Side-chain changes in a minibinder against a DUF1844 protein

The target, a DUF1844 domain-containing protein from Planctomycetota: MSETEATILSRLVDPETPTLSEEAARSILAMRFSADDEATMHVLLDKANAGTITPDEQEVADTYERIGHMLALMQSKARLSLKDSPSAA

The starting design, a 73-residue minibinder: SEKARRAIERLIEAAIALLEMGVKRFAEELKKAGSPEEAKKMMKAFEEIVDFFMRIVMRLEEMLEEEEEKEKQ

Structure prediction before any mutation:
Amino acid sequence: MSETEATILSRLVDPETPTLSEEAARSILAMRFSADDEATMHVLLDKANAGTITPDEQEVADTYERIGHMLALMQSKARLSLKDSPSAA
Amino acid sequence: SEKARRAIERLIEAAIALLEMGVKRFAEELKKAGSPEEAKKMMKAFEEIVDFFMRIVMRLEEMLEEEEEKEKQ
């Protein structure tokens, strides 16, 4: 992910973002790439390491990386919502 | 700048792709609901997730419009 993309993504971490309910926050934290997506990412990583990745395949790999960073951002915000909520444990 | 504009566009594309992935996973999880009450609870939580996601997309679109306005000035 480029430094420009990282800078823009950091601007999305805004304290004015609404607090999520506990149910929604936990659901976000449970989000994972599917087994099919993970298999695809593994194949692309192997090709990149072997030097056989094509430009089109590199674009797909870059897209997965951006999606992963966006998911990490959402999960970070979900953790903040749970931290700020009283737990009825 | 052109570099900033393209970066914003790529992030919008990634956000939409992530939402599509979330919809697919939600559809699979909904099939596992054991009662209408459980399904309704899952739907409400998913609506919050979609709304949260769309706010991020709207913020990115606002940033894109700001970049385009600066290029016209």

The site is mostly helical. It includes the target's hydrophobic Ile8, Leu12, Ile28, Ile67, Met70, Leu71 and Met74, charged residues such as Arg11 and Arg66, and loops around Ser21 and Phe33. Two binder helices lie against it. Every structure and outcome here is computed, with predicted complexes judged at their interface and nothing measured.

Each round alters the working design, meaning the best so far. Substitutions are always in the binder, and the residues they touch belong to the target.

Round 1 combines p.Lys3Phe, p.Arg59His and p.Leu60Phe. Lys3, on the first helix, grazes Thr4, while Arg59 and Leu60, on the second, rest against Leu12, with Arg59 near the like-charged Arg11. The variant comes out far behind in the prediction and cannot be placed reliably. Two new rings may crowd the target's Leu12, though no single cause is isolated.

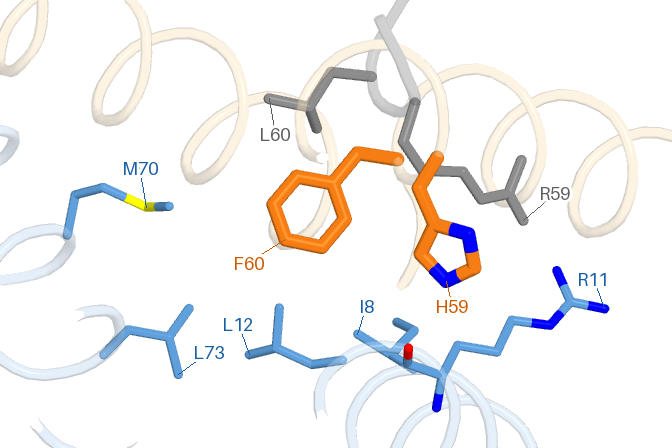
The p.Leu60Phe and p.Arg59His substitutions near the target's Arg11 and Leu12, with old side chains gray, new ones orange and target residues blue. Only one of the repeated predictions is pictured each time, with dashes for its possible hydrogen bonds; a bond that most other predictions lack is treated as absent in the text.

Round 2 tries p.Lys3Leu, p.Ala14Ser and p.Ala45Ile. Lys3 skims Thr4, Ala14 (first helix) sits against Arg66 and Ile67, and Ala45 (second helix) meets Glu23. Predicted affinity is essentially unchanged, so none is kept. Leu3 and Ser14 retain the old partners and Ile45 adds Ala24, but the binder's Ala7 loses Thr4 and Glu5. Gains and losses may cancel.

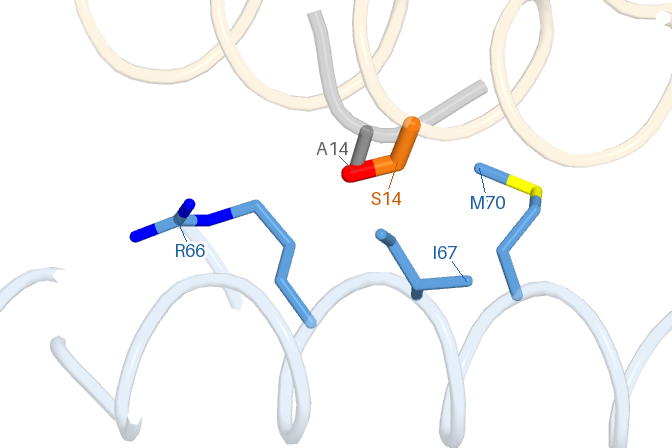
The p.Ala14Ser substitution beside the target's Arg66, Ile67 and Met70.

Round 3 makes p.Arg25Leu, on the first helix, where arginine only brushes Met31 and Arg32. The predicted effect is neutral, and Arg25 stays. Leucine settles against Met31, but one hydrophobic contact at the rim apparently adds little.

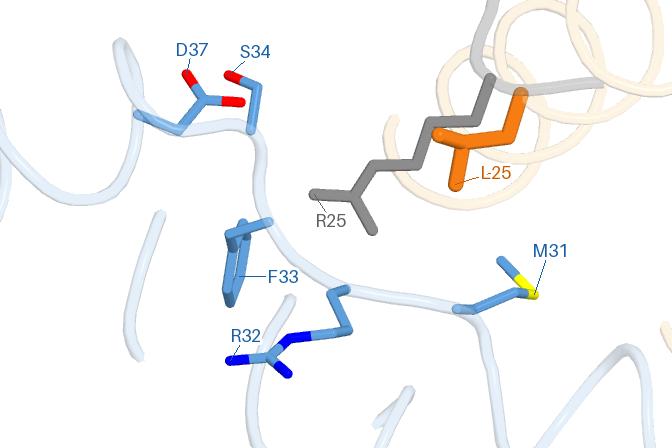
The p.Arg25Leu substitution by the target's Met31, Arg32 and Phe33.

Round 4 brings p.Arg25Gln, p.Phe52Tyr and p.Phe53Leu. Arg25 has its faint contacts with Met31 and Arg32. On the second helix, Phe52 lies among Thr17, Leu20, Ile28, Met74 and Lys77, and Phe53 touches Met74. Predicted affinity rises sharply, and all three enter the working design.

Gln25 leans on Met31 and hydrogen-bonds to the backbone of Arg32. Tyr52 keeps every partner except Ile28, and Leu53 still meets Met74. Elsewhere, the binder's Arg10 gains a salt bridge to Glu59. Glutamine's neutral amide plausibly suits an exposed backbone, and tyrosine a partly polar pocket, but the credit belongs to the set.

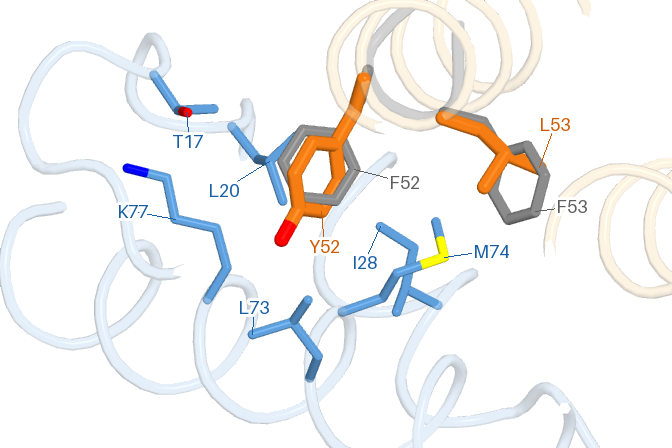
The p.Phe52Tyr and p.Phe53Leu substitutions among the target's Thr17, Leu20, Ile28, Met74 and Lys77.

Round 5 tests p.Ala7Ser, p.Arg10Lys and p.Glu48Ile. On the first helix, Ala7 touches Thr4 and Glu5, and Arg10 pairs with Glu59 while lying against Arg66. Glu48, on the second, contacts Ala24 and hydrogen-bonds to both the side chain and backbone of Ser21. By the model, this variant is much less likely to bind, and no dependable complex emerges. Isoleucine's side chain cannot make those hydrogen bonds, which is one likely cost.

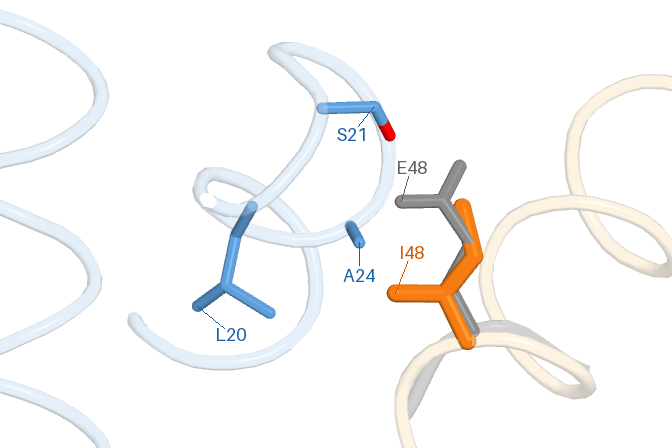
The p.Glu48Ile substitution next to the target's Leu20, Ser21 and Ala24.

Round 6 introduces p.Leu18Gln, p.Lys41Gly and p.Arg55Gln. Leu18, on the first helix, nestles among Met31, Ile67, Met70, Leu71 and Met74. On the second, Lys41 grazes Glu23 and Arg55 lies against Pro18. The predicted effect is strongly negative, leaving the binder's placement uncertain. A polar amide in a greasy patch is a reasonable suspect, although glycine could also weaken the helix.

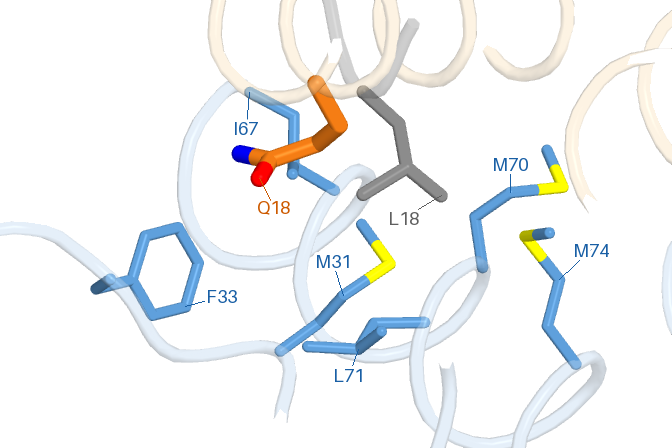
The p.Leu18Gln variant laid onto the earlier pose, by the target's Met31, Ile67, Met70, Leu71 and Met74.

Round 7 applies p.Tyr52Phe, p.Arg55Asp and p.Met63Leu, all on the second helix. Tyr52 contacts Thr17, Leu20, Met74 and Lys77, Arg55 contacts Pro18, and Met63 contacts Arg11. Predicted affinity falls. Phe52 keeps only Met74 and Lys77, Asp55 finds no lasting partner, and Leu63 just brushes Ile8 and Leu12. Losing hold of the target's Thr17 to Leu20 loop may explain the drop, though the reversal at 52 is not tested alone.

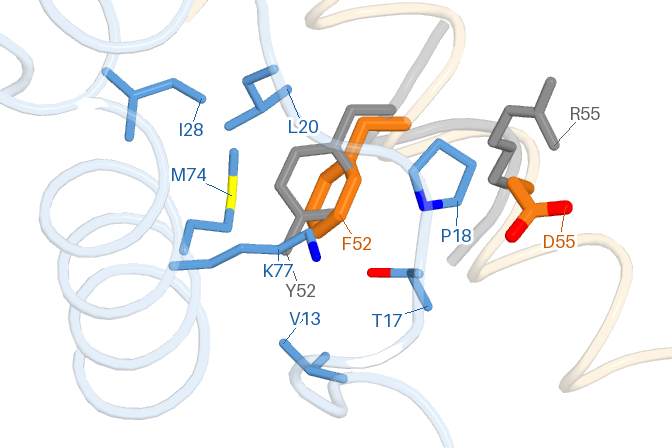
The p.Tyr52Phe and p.Arg55Asp substitutions near the target's Thr17, Pro18, Leu20, Met74 and Lys77.

Round 8 is p.Leu18Tyr alone, replacing the leucine surrounded by Met31, Ile67, Met70, Leu71 and Met74. It comes out behind in the prediction. Tyrosine keeps these neighbors except Ile67, suggesting that a flat, hydroxyl-tipped ring fits the patch less well than a compact aliphatic group.

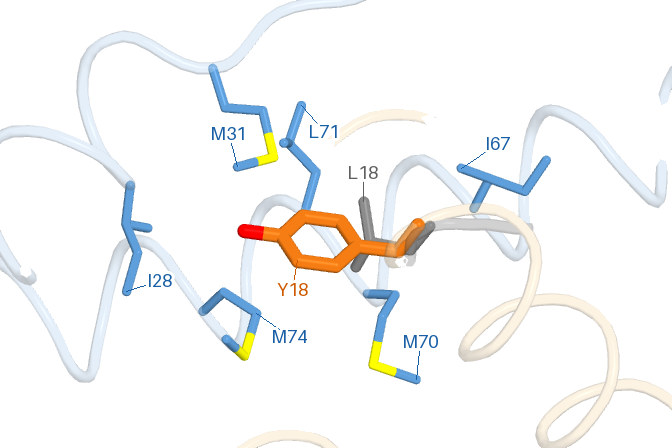
The p.Leu18Tyr substitution amid the target's Met31, Ile67, Met70, Leu71 and Met74.

Round 9 groups p.Lys3Asp, p.Ala14Glu and p.Met21Phe on the first helix. Lys3 is marginally in touch with Thr4, Ala14 faces Arg66 and Ile67, and Met21 meets Phe33. Predicted affinity falls steeply, with no trustworthy arrangement of the chains. Glutamate might seem a good partner for the target's Arg66, but it may need more room than position 14 offers. The other substitutions could also contribute.

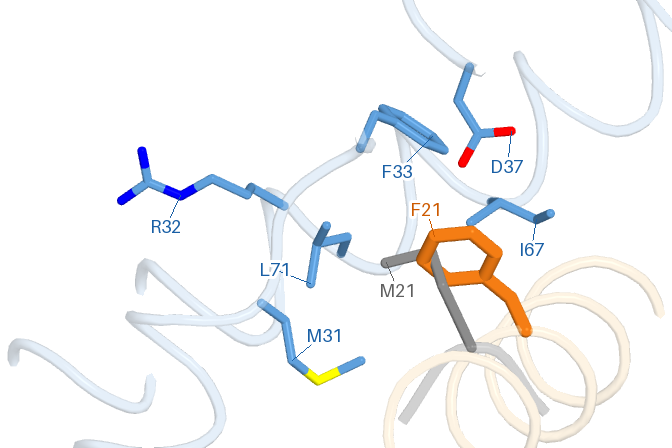
The p.Met21Phe substitution near the target's Met31, Phe33 and Ile67.

Round 10 makes only p.Ala7Leu, where alanine touches Thr4 and Glu5. The variant lands far behind in the prediction. The binder shifts, Leu7 has no consistent contact, and the salt bridge from the binder's Arg10 to Glu59 disappears. Perhaps leucine's branched shape cannot be accommodated in the earlier orientation.

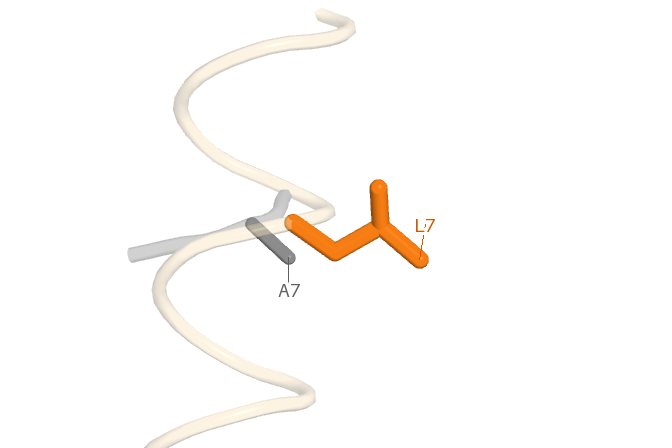
The p.Ala7Leu substitution with the old binder laid onto the new pose, and no target residue close enough to draw.

Round 11 joins p.Arg10Lys, p.Glu48Arg and p.Met63Tyr. Arg10 bridges to Glu59, Glu48 hydrogen-bonds to Ser21, and Met63 lies along Arg11. The model finds binding far less likely and settles on no convincing complex. Arginine cannot accept hydrogen bonds as glutamate does, so the link to the target's Ser21 probably suffers. However, p.Arg10Lys is shared with round 5 and remains a suspect too.

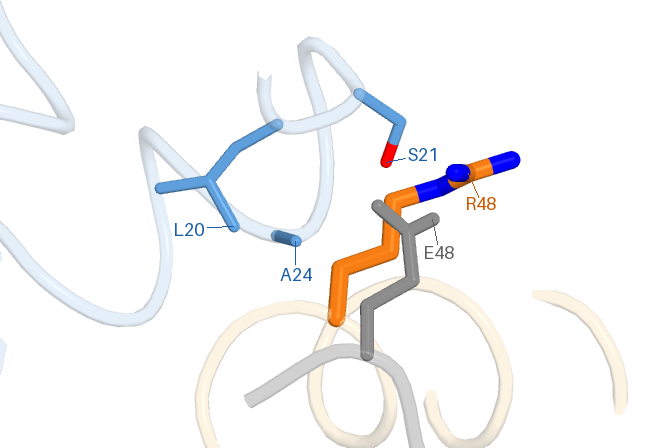
The p.Glu48Arg variant laid onto the earlier pose, beside the target's Leu20, Ser21 and Ala24.

Round 12 uses p.Ala14Leu, p.Tyr52Asp and p.Leu60Val. Ala14 abuts Arg66 and Ile67, Tyr52 spans Thr17, Leu20, Met74 and Lys77, and Leu60 covers Leu12. The predicted effect is heavily negative, and the docking is unresolved. Aspartate would put a charge where a ring meets hydrophobic surface, while leucine may overfill position 14 and valine fall short at 60.

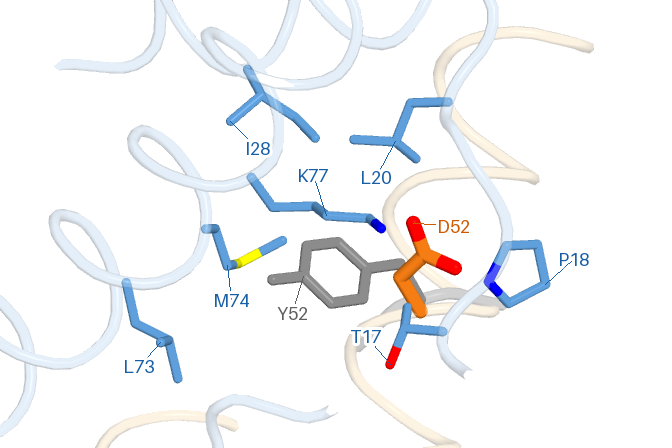
The p.Tyr52Asp variant laid onto the earlier pose, among the target's Thr17, Leu20, Met74 and Lys77.

Round 13 consists of p.Ala14Asn, p.Arg59His and p.Glu66Asp. Ala14 adjoins Arg66 and Ile67, Arg59 touches Leu12, and the binder's Glu66, on the second helix, forms a salt bridge with Arg11. Predicted affinity drops a long way, with no credible placement. Serine is tolerated at 14 whereas glutamate, leucine and asparagine all appear in much weaker predictions, hinting at a size limit. None is tested alone, and p.Arg59His also features in round 1.

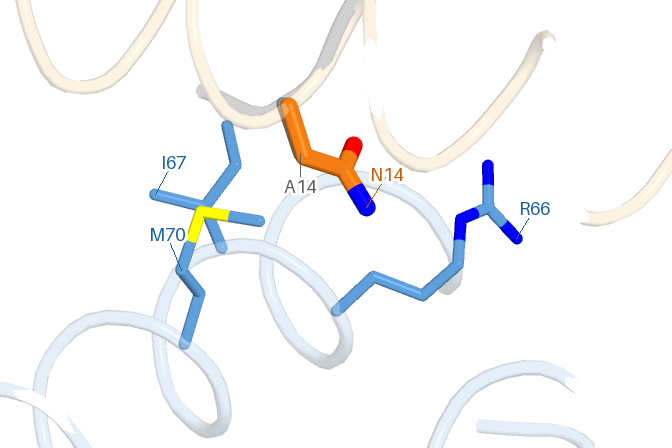
The p.Ala14Asn substitution facing the target's Arg66, Ile67 and Met70.

Round 14 has p.Leu53Phe, p.Leu60Met and p.Glu66Gln. Leu53 meets Met74, Leu60 meets Leu12, and Glu66 pairs with Arg11. The variant comes out about level in the prediction and is not adopted. Phe53 and Met60 preserve their hydrophobic contacts, while Gln66 only skims Arg11. That salt bridge therefore looks dispensable, and leucine at 53 seems unlikely to be the main source of round 4's gain.

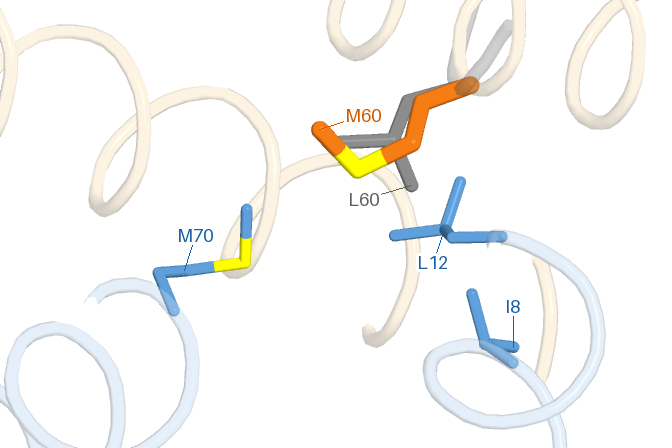
The p.Leu60Met substitution near the target's Ile8, Leu12 and Met70.

Round 15 takes p.Arg10Met, p.Leu18Arg and p.Glu48Lys. Arg10 pairs with Glu59, Leu18 occupies the patch around Met70 and Leu71, and Glu48 holds Ser21. Binding becomes much less likely by the model, which cannot position the binder with any certainty. Removing a salt bridge, burying a charge and losing hydrogen-bond acceptors could each be responsible.

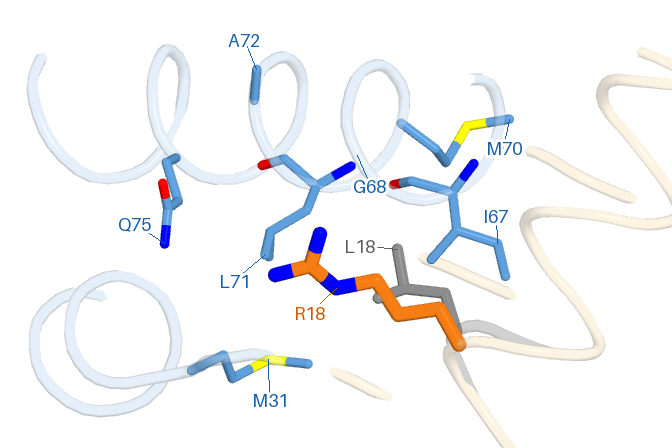
The p.Leu18Arg variant laid onto the earlier pose, near the target's Met31, Ile67, Met70 and Leu71.

Round 16 makes p.Ala7Met alone, at the alanine touching Thr4 and Glu5. The predicted effect is positive, and Met7 joins the working design. It keeps both partners and reaches Ile8. The binder's Met63 also gains Leu12, while its Leu18 loses Met31 and Met74. Since leucine at 7 does so poorly in the prediction, hydrophobicity alone is no explanation. Methionine's unbranched, flexible chain probably bends into space that leucine cannot use.

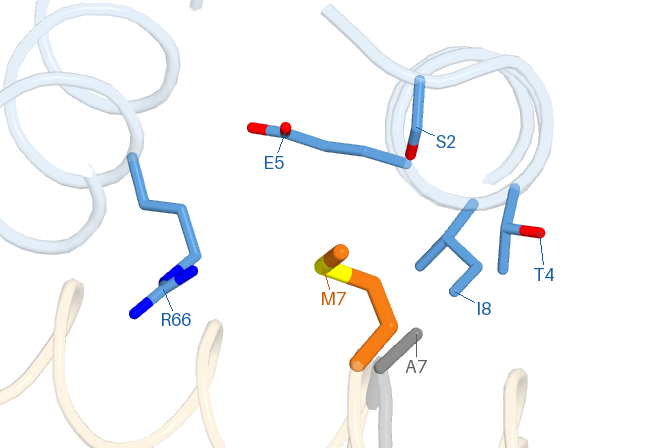
The p.Ala7Met substitution beside the target's Thr4, Glu5 and Ile8.

The best design overall carries p.Ala7Met, p.Arg25Gln, p.Phe52Tyr and p.Phe53Leu. It comes out far ahead of the start in the prediction, with a confidently modelled interface.

Its sequence: SEKARRMIERLIEAAIALLEMGVKQFAEELKKAGSPEEAKKMMKAFEEIVDYLMRIVMRLEEMLEEEEEKEKQ

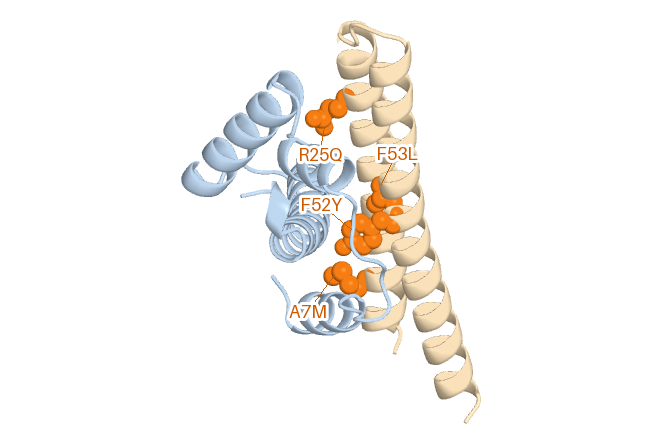
The whole final complex, target pale blue and binder pale orange, with side chains that differ from the start as orange spheres.

For this target, the predictions favor a hydrophobic center with polar links around it. On the binder's first helix, that means flexible methionine at 7 reaching Ile8, a small residue at 14 against Arg66 and Ile67, and leucine at 18 against Ile67, Met70 and Leu71. On the second, it means an aromatic residue at 52, possibly best as tyrosine, between the Thr17 loop and Met74. Leucine or phenylalanine serves at 53, and leucine or methionine at 60.

The polar links worth preserving are binder Arg10 to target Glu59, binder Gln25 to the target's Arg32 backbone, and binder Glu48 to target Ser21, although their evidence comes from grouped substitutions. The predictions most directly disfavor leucine at 7 and tyrosine at 18. More tentatively, they argue against enlarging 14 beyond serine, putting polar or charged groups at 18, using aspartate at 52 or histidine at 59, and giving up the glutamate at 48.